Client: My starting design is a 90-residue minibinder: SAGRRRIRREIHRAMQRIKDRLAPFLPTEFVYEILVLFLQAIDSDDDEELYREVLEVLEEESTADEETYREAAENVVEELEEIKEVIAEN
Its target is L-fucose mutarotase from Eubacteriales: MLKHVSKQFTPELLRLIMEMGHGEKILISDANYPWRSMGCEHVHVPVEHIEELLEDILYFFPVDQAEADPVLMMESSLESGAFERYQKLLSKEEPCVTLKTVGRFDFYDRASQAVGVVVTADTTKGGNILITKGVVRE

Backbone model:
Amino acid sequence: MLKHVSKQFTPELLRLIMEMGHGEKILISDANYPWRSMGCEHVHVPVEHIEELLEDILYFFPVDQAEADPVLMMESSLESGAFERYQKLLSKEEPCVTLKTVGRFDFYDRASQAVGVVVTADTTKGGNILITKGVVRE
Amino acid sequence: SAGRRRIRREIHRAMQRIKDRLAPFLPTEFVYEILVLFLQAIDSDDDEELYREVLEVLEEESTADEETYREAAENVVEELEEIKEVIAEN
Repeated sequence: MLKHVSKQFTPELLRLIMEMGHGEKILISDANYPWRSMGCEHVHVPVEHIEELLEDILYFFPVDQAEADPVLMMESSLESGAFERYQKLLSKEEPCVTLKTVGRFDFYDRASQAVGVVVTADTTKGGNILITKGVVRE
Repeated sequence: SAGRRRIRREIHRAMQRIKDRLAPFLPTEFVYEILVLFLQAIDSDDDEELYREVLEVLEEESTADEETYREAAENVVEELEEIKEVIAEN
């Protein structure tokens, strides 16, 4: 049952995801994230709720299982409820991967390594999520 | 689940095969347009519509002769049929 898998995918987003290598990182950013300073490729996907896009991405995008913290959010995601909602989606697709939080400035530092950013219209506090690509496995 | 991981793997492999087949005669941006059409077709179960949409892109944007790009459009539909079999098995 693969209904509605690709509603949010554009050719640009799919290209970014497919061309990423193992261990490279992608940021899915809220509306307020300072993505221009990152200096990497960007794609606009103006969803108001990152969960909608995240569900589609996690269906195809393998998450790294070698790093201790392959998927990160800001600590503020705990207060807003975004952490719990995204953890639920992540557990469905990657049950062996743990979602973790870091402080805001540590998040900026780690996200600076991303090779791409997906810029959304979501205004949820702490809704940014940094994901490390894994390998496609059996 | 193991079935979900197999389906994901096979979709990824199909997309890579389609990309590799199209890359010699189709600009990258249009290769990815066809890949999006392919992904959307998994849900729609409409092989004739996929063939028509893919052929339309290839007619306008490929550098290949008609025989070659028609075979490529048929290949995209064949890849979709294979994915549907994998889904039905899992």
How does the binder sit?

Consultant: All structures and binding outcomes here are computed, not measured. The binder mainly uses two helices. On helix 1, Arg4 and Arg8 form salt bridges with target Glu93 and Glu94 respectively, while Ile11, His12 and Met15 meet target Phe60, Val136 and Met18. On helix 2, Tyr32, Leu35, Val36 and Leu39 cover a largely nonpolar patch around target Leu14 and Met18, and Asp43 hydrogen-bonds to the backbone near the target's N-terminus.

Client: What does p.His12Trp + p.Met15Leu + p.Gln16Asp do in helix 1?

Consultant: The modelled interaction gets stronger, making this the incumbent, the design that further changes build on. Where histidine meets only target Val136, Trp12 also reaches target Ile17, Met18, Phe60 and Pro62, and hydrogen-bonds to Phe60's backbone. Leu15 stays against target Met18, which Asp16 only grazes. The broad indole ring plausibly helps, though this step doesn't isolate it.

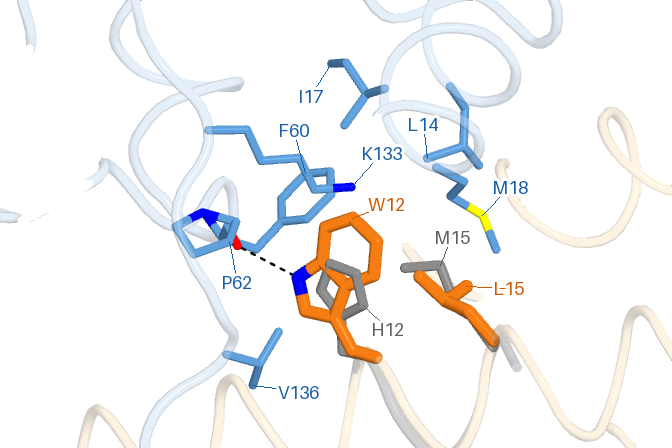
Binder p.His12Trp + p.Met15Leu beside target Met18, Phe60 and Val136, with old side chains gray, new ones orange and target residues blue. Each close-up shows one of several predicted models, with close polar atoms joined by dashes; the text goes by what most predictions agree on, which may be fewer bonds.

Client: And p.Lys19Gly + p.Tyr32Asn?

Consultant: That ranks lower, so the incumbent stays. Binder Tyr32 spans target Pro11, Leu14, Arg15 and Met18, whereas asparagine reaches only Pro11. Gly19 gives up lysine's contact with target Met18. Both changes uncover nonpolar surface, a likely cost.

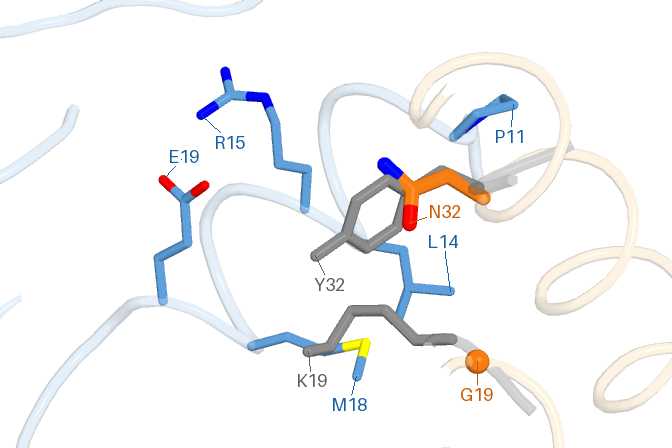
Binder p.Lys19Gly + p.Tyr32Asn beside target Pro11, Leu14, Arg15 and Met18.

Client: What about p.Glu33Leu + p.Leu35Gly + p.Asp43Gly, all in helix 2?

Consultant: Predicted binding is essentially unchanged, and the changes aren't kept. Leu33 settles against target Pro11, but Gly35 loses target Met18, and Gly43 drops the hydrogen bond to the backbone of target His4. Gains and losses may cancel, or each may be small.

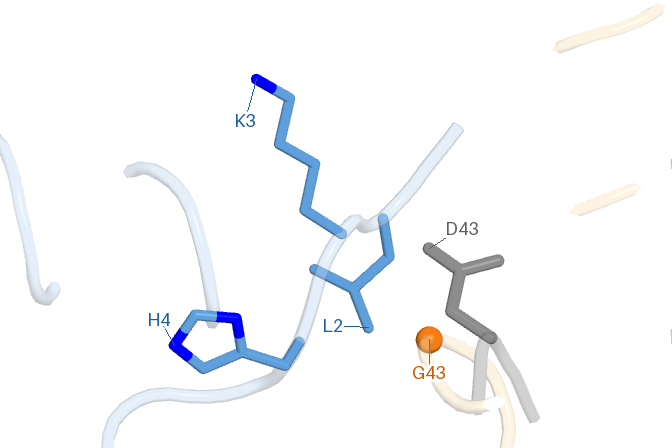
Binder p.Asp43Gly near target Leu2, Lys3 and His4.

Client: How does p.Arg8Leu + p.Glu29Gln fare?

Consultant: It ranks about level with the incumbent, which stays. Leu8 trades arginine's salt bridges to target Glu93 and Glu94, and its contact with Phe60, for packing against target Val136. Binder position 29 skims target Pro11 either way. Those salt bridges seem replaceable, perhaps because water competes for exposed charges.

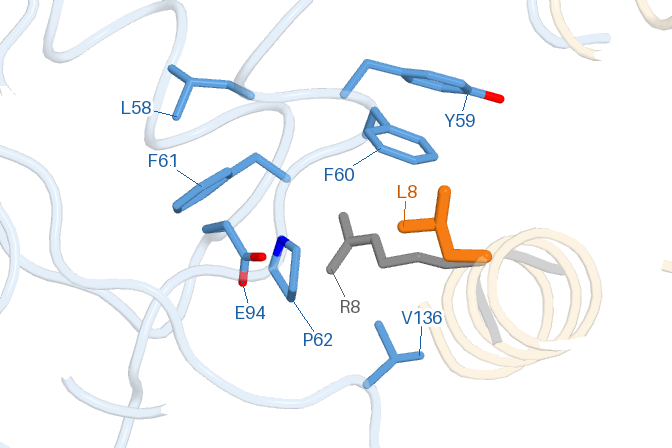
Binder p.Arg8Leu with target Phe60, Glu94 and Val136.

Client: And p.Arg4Lys + p.Ile87Arg, in helices 1 and 4?

Consultant: The pair is computed to be neutral and isn't adopted. Lys4 preserves the positive charge and the salt bridge with target Glu93, though it leaves target Tyr59. Arg87 rests on target Leu2 as isoleucine does, presumably through the nonpolar stretch of its side chain.

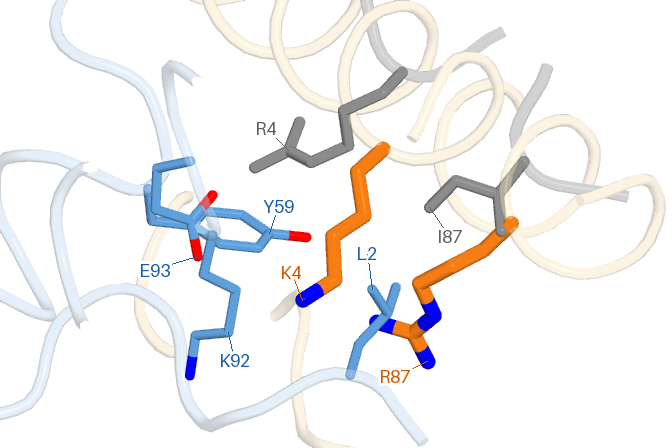
Binder p.Arg4Lys + p.Ile87Arg with target Leu2, Tyr59 and Glu93.

Client: What happens with p.Arg4Tyr + p.Lys19Val?

Consultant: The design is less likely to bind, by the model, and is set aside. Tyr4 replaces the salt bridge to target Glu93 with a hydrogen bond and also bonds to the backbone of target Leu58 and Tyr59. Val19 scarcely reaches target Met18. Lost charge pairing or valine's low helix preference may outweigh the new bonds.

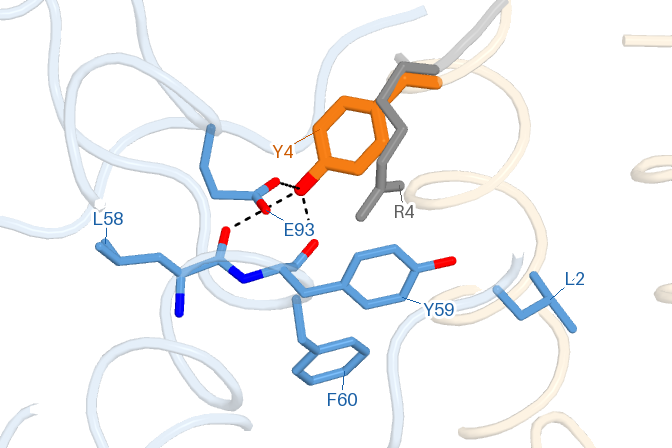
Binder p.Arg4Tyr near target Leu58, Tyr59 and Glu93.

Client: What of p.Arg8His + p.Tyr32Trp + p.Asp43Trp?

Consultant: It is predicted to destabilize the complex greatly, so the incumbent holds. His8 loses the salt bridges to target Glu93 and Glu94, while bonding to the backbone of target Tyr59. Trp43 abandons target His4 for Leu2 and Tyr59. Trp32 keeps all of tyrosine's partners. The added bulk may disturb the fit, but the contacts single out no culprit.

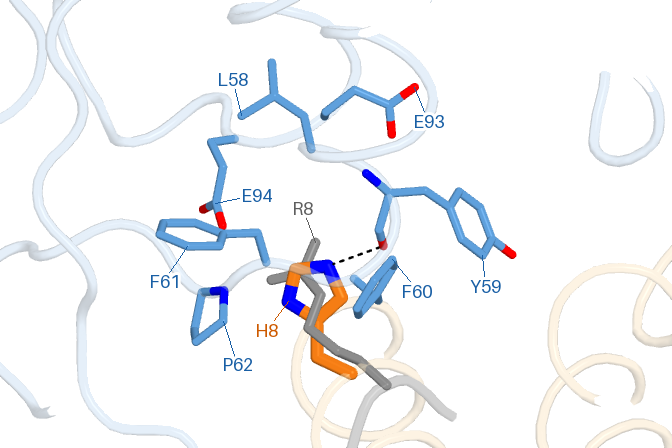
Binder p.Arg8His beside target Tyr59, Phe60, Glu93 and Glu94.

Client: What about p.Arg5Glu + p.Glu29Tyr + p.Asp43Gly?

Consultant: This is computed to be favorable and becomes the incumbent. Tyr29 lies against target Pro11, which glutamate only brushes, and aromatic rings often pair well with proline. Gly43 lets go of target His4, while binder Gln40 gains a hydrogen bond to the backbone of target Ser6. Glu5 sits near the like-charged target Glu94, so not every change need be helping.

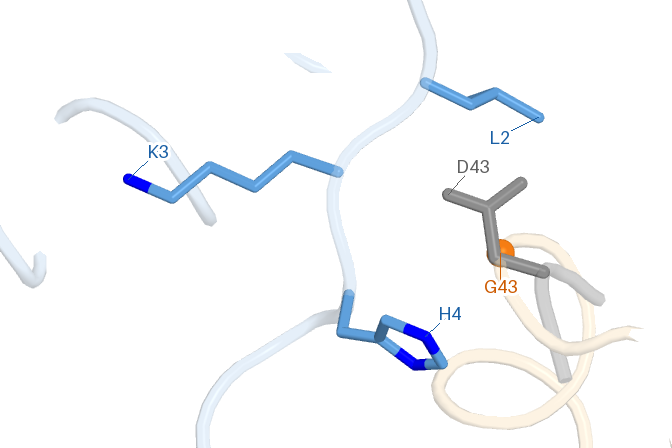
Binder p.Asp43Gly alongside target Leu2, Lys3 and His4.

Client: From there, how does p.Arg13Gln + p.Tyr32Ser do?

Consultant: The modelled interaction gets weaker, and the pair is dropped. Binder position 13 has no lasting contact in either form. Ser32 retains target Pro11 but falls short of Leu14, Arg15 and Met18. As with asparagine, a small polar side chain seems a poor substitute for the ring.

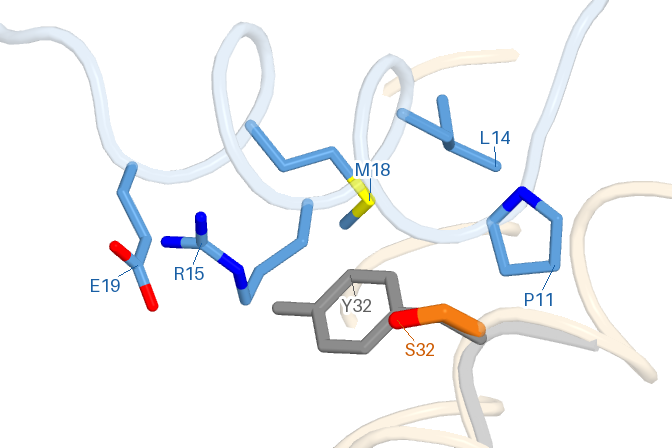
Binder p.Tyr32Ser facing target Pro11, Leu14, Arg15 and Met18.

Client: And p.Gly3Ala + p.Trp12Phe + p.Gly43Asp?

Consultant: That step ranks lower and isn't kept. Phe12 holds target Phe60, Pro62 and Val136 but loses Ile17, Met18 and Lys133, and it has no ring NH to donate a hydrogen bond. Ala3 stays off the interface. Asp43 regains target His4, while binder Gln40 loses its bond to target Ser6. The smaller ring is a reasonable suspect.

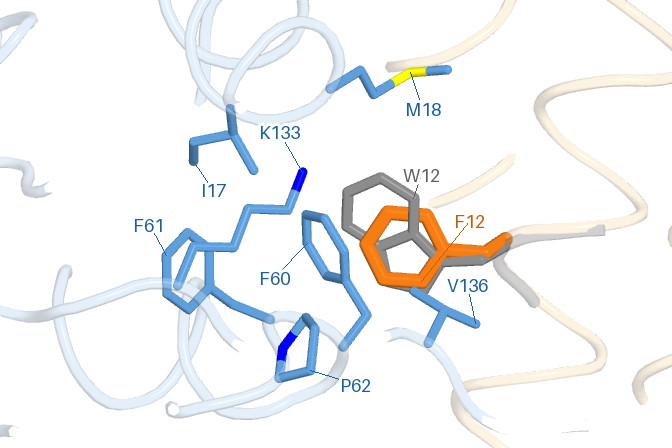
Binder p.Trp12Phe among target Ile17, Met18, Phe60, Pro62 and Val136.

Client: What does p.Lys19Gln + p.Tyr29Asn + p.Ser44His do?

Consultant: The design is about as likely to bind, by the model, so the incumbent remains. Gln19 and Asn29 largely withdraw from target Met18 and Pro11 respectively, and His44, in a binder loop, just brushes target His4. This suggests that neither Lys19 nor Tyr29 is essential, and cautions against crediting Tyr29 for the earlier gain.

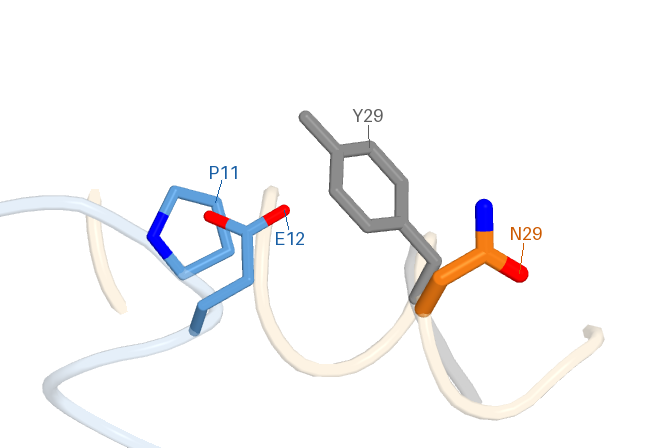
Binder p.Tyr29Asn near target Pro11 and Glu12.

Client: How about p.Leu15Ile + p.Lys19Trp + p.Leu39Val?

Consultant: The modelled interaction gets much weaker, and none of it is carried forward. Val39 touches target Phe9 in place of Leu14 and Phe60. Ile15 still meets target Met18, which Trp19 hardly reaches despite its size. Isoleucine and valine branch close to the backbone, which may suit these helical sites less than leucine's shape.

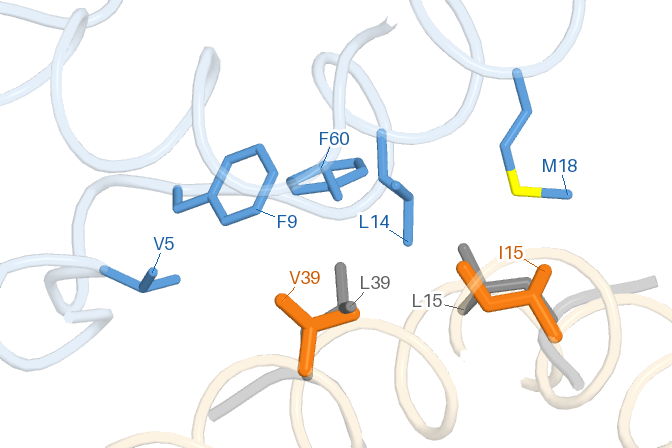
Binder p.Leu15Ile + p.Leu39Val with target Phe9, Leu14, Met18 and Phe60.

Client: And p.Arg9Asn + p.Leu15Val + p.Leu35Phe?

Consultant: It ranks far lower, leaving the incumbent in place. Binder position 9 shifts from target Glu138 to Arg137. Val15 and Phe35 both keep target Met18, yet binder Trp12 loses target Ile17 and binder Lys19 loses Met18. Reshaping the cluster around that methionine may unsettle its neighbours, although the contacts hardly explain so large a drop.

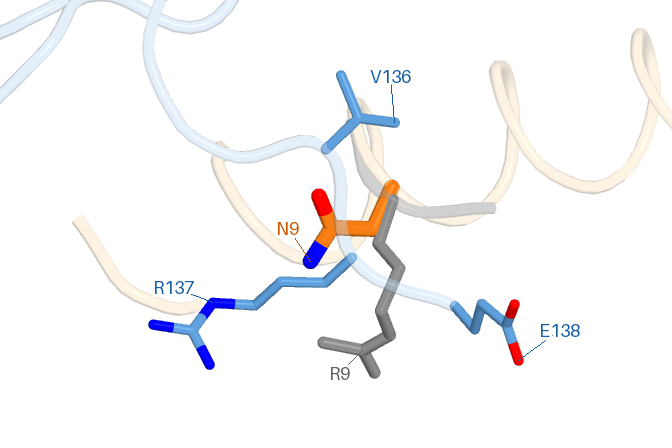
Binder p.Arg9Asn beside target Val136, Arg137 and Glu138.

Client: What comes of p.Tyr32His + p.Leu39Asn + p.Gln40Tyr in helix 2?

Consultant: The set is computed to be strongly unfavorable and is discarded. His32 keeps target Pro11 and Arg15 but loses Leu14 and Met18. Asn39 also leaves target Leu14, putting a polar amide against target Phe9 and Phe60. Tyr40 lies on target Val5 and Phe9 without glutamine's hydrogen bonds to His4 and Ser6. Poorer nonpolar coverage probably contributes.

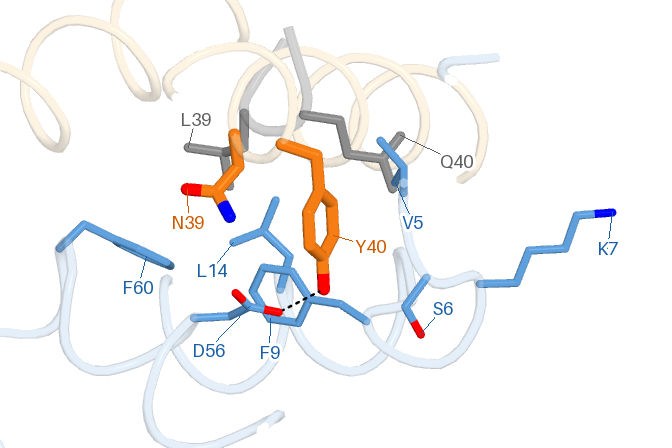
Binder p.Leu39Asn + p.Gln40Tyr near target Val5, Ser6, Phe9, Leu14 and Phe60.

Client: What about p.Trp12Phe + p.Asp16Gln + p.Phe30Asp?

Consultant: It is predicted to destabilize the complex, so the incumbent stays. Of tryptophan's partners, Phe12 retains only target Val136. Gln16 remains at the fringe of target Met18. Binder position 30 makes no lasting target contact, though aspartate there might affect the fold. Both steps with Phe12 lose ground, which points toward a preference for tryptophan.

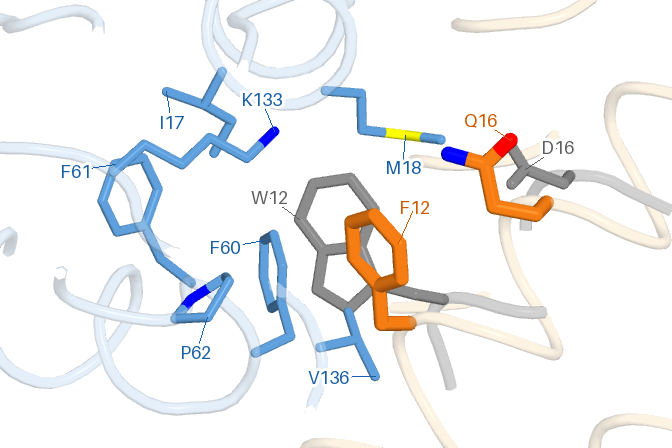
Binder p.Trp12Phe + p.Asp16Gln with target Met18, Phe60, Pro62 and Val136.

Client: How does p.Tyr32Trp + p.Leu35Tyr compare?

Consultant: It is far less likely to bind, by the model, and isn't adopted. Trp32 meets the same target residues as tyrosine, and Tyr35 adds target Leu14 to Met18. Meanwhile binder Trp12 and Lys19 lose target Ile17 and Met18 respectively. Bigger rings on helix 2 may crowd the patch it shares with helix 1.

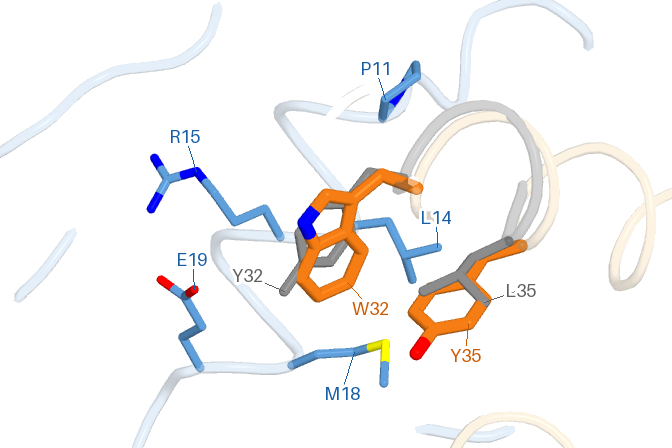
Binder p.Tyr32Trp + p.Leu35Tyr facing target Pro11, Leu14, Arg15 and Met18.

Client: And p.Leu15Val + p.Tyr32Asn?

Consultant: That pair ranks much lower and is dropped. Val15 nearly loses target Met18, and Asn32 again keeps only target Pro11. Both helices thus give up their hold on the same methionine, a plausible reason for the large loss.

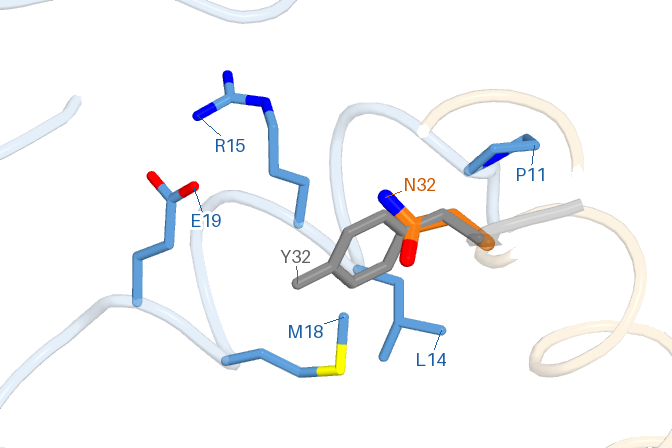
Binder p.Tyr32Asn opposite target Pro11, Leu14, Arg15 and Met18.

Client: What happens with p.Tyr32Leu + p.Val36Pro + p.Gly43Asp?

Consultant: The modelled interaction gets far weaker, and the incumbent holds. Leu32 retains only target Arg15, and Pro36 keeps target Leu14 but loses Phe9 and Pro11. Asp43 gains a hydrogen bond to the backbone of target Leu2. Proline lacks a backbone NH and may distort helix 2, so the lost ring cannot take all the blame.

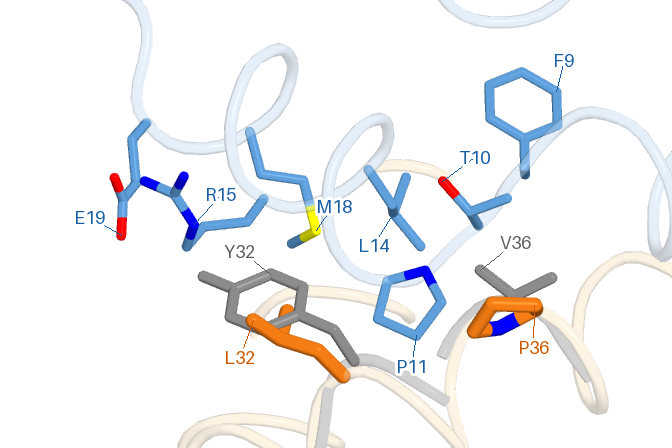
Binder p.Tyr32Leu + p.Val36Pro beside target Phe9, Pro11, Leu14 and Arg15.

Client: What about p.Thr28Glu + p.Ala41Gly in helix 2?

Consultant: This is predicted to stabilize the complex and becomes the incumbent. The changed residues don't explain it: Glu28 gives up threonine's contact with target Arg15 and approaches the like-charged target Glu19, while binder position 41 stays off the interface. Elsewhere, binder Ile11 gains target Phe60, binder Leu39 exchanges Phe60 for target Leu2, and binder Gln40 settles against target Ser6. The helices may be seated a little differently.

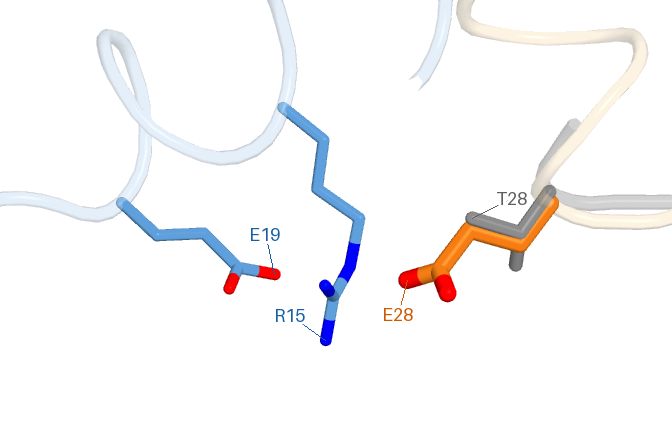
Binder p.Thr28Glu near target Arg15 and Glu19.

Client: Which design comes out best overall?

Consultant: That incumbent, which ranks far higher than the start and has a confidently predicted interface. It carries p.Arg5Glu + p.His12Trp + p.Met15Leu + p.Gln16Asp + p.Thr28Glu + p.Glu29Tyr + p.Ala41Gly + p.Asp43Gly.
Its sequence is: SAGRERIRREIWRALDRIKDRLAPFLPEYFVYEILVLFLQGIGSDDDEELYREVLEVLEEESTADEETYREAAENVVEELEEIKEVIAEN

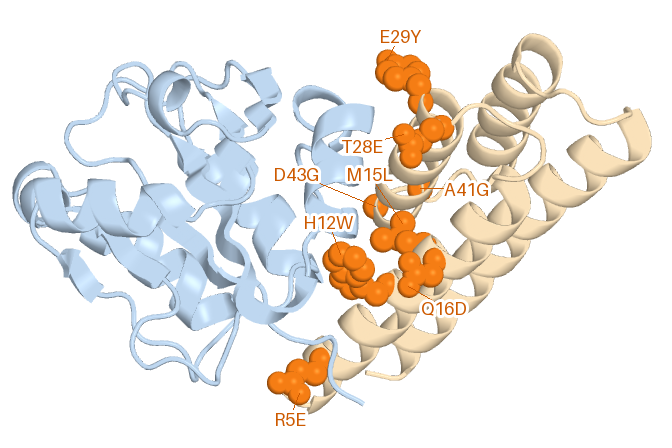
The whole final complex, with the target pale blue, the binder pale orange and side chains that differ from the start as orange spheres.

Client: So what does this target want from a binder?

Consultant: The predictions favor closely fitted nonpolar coverage of target Leu14, Met18 and Phe60, built around two aromatic residues. Binder Trp12 stretches from target Met18 to Val136 and hydrogen-bonds to Phe60's backbone. Binder Tyr32 covers target Pro11, Leu14, Arg15 and Met18. Around them, the favored design keeps leucines at binder positions 15, 35 and 39, and valine at 36.

At the edge, binder Arg4 and Arg8 pair with the target's acidic Glu93 and Glu94, and binder Glu5 ends up paired with target Arg137. There is more latitude outside the core, as binder positions 4, 8, 29, 43 and 87 each accept some substitutions without a predicted loss.

The predictions argue against shrinking Trp12, replacing Tyr32 with either a smaller or a larger side chain, putting valine or isoleucine at 15, aromatic rings at 35 or proline at 36, and using a short or polar residue at 39. Since every step combines changes, these preferences are inferences, best supported at positions such as 32, where the pattern keeps recurring.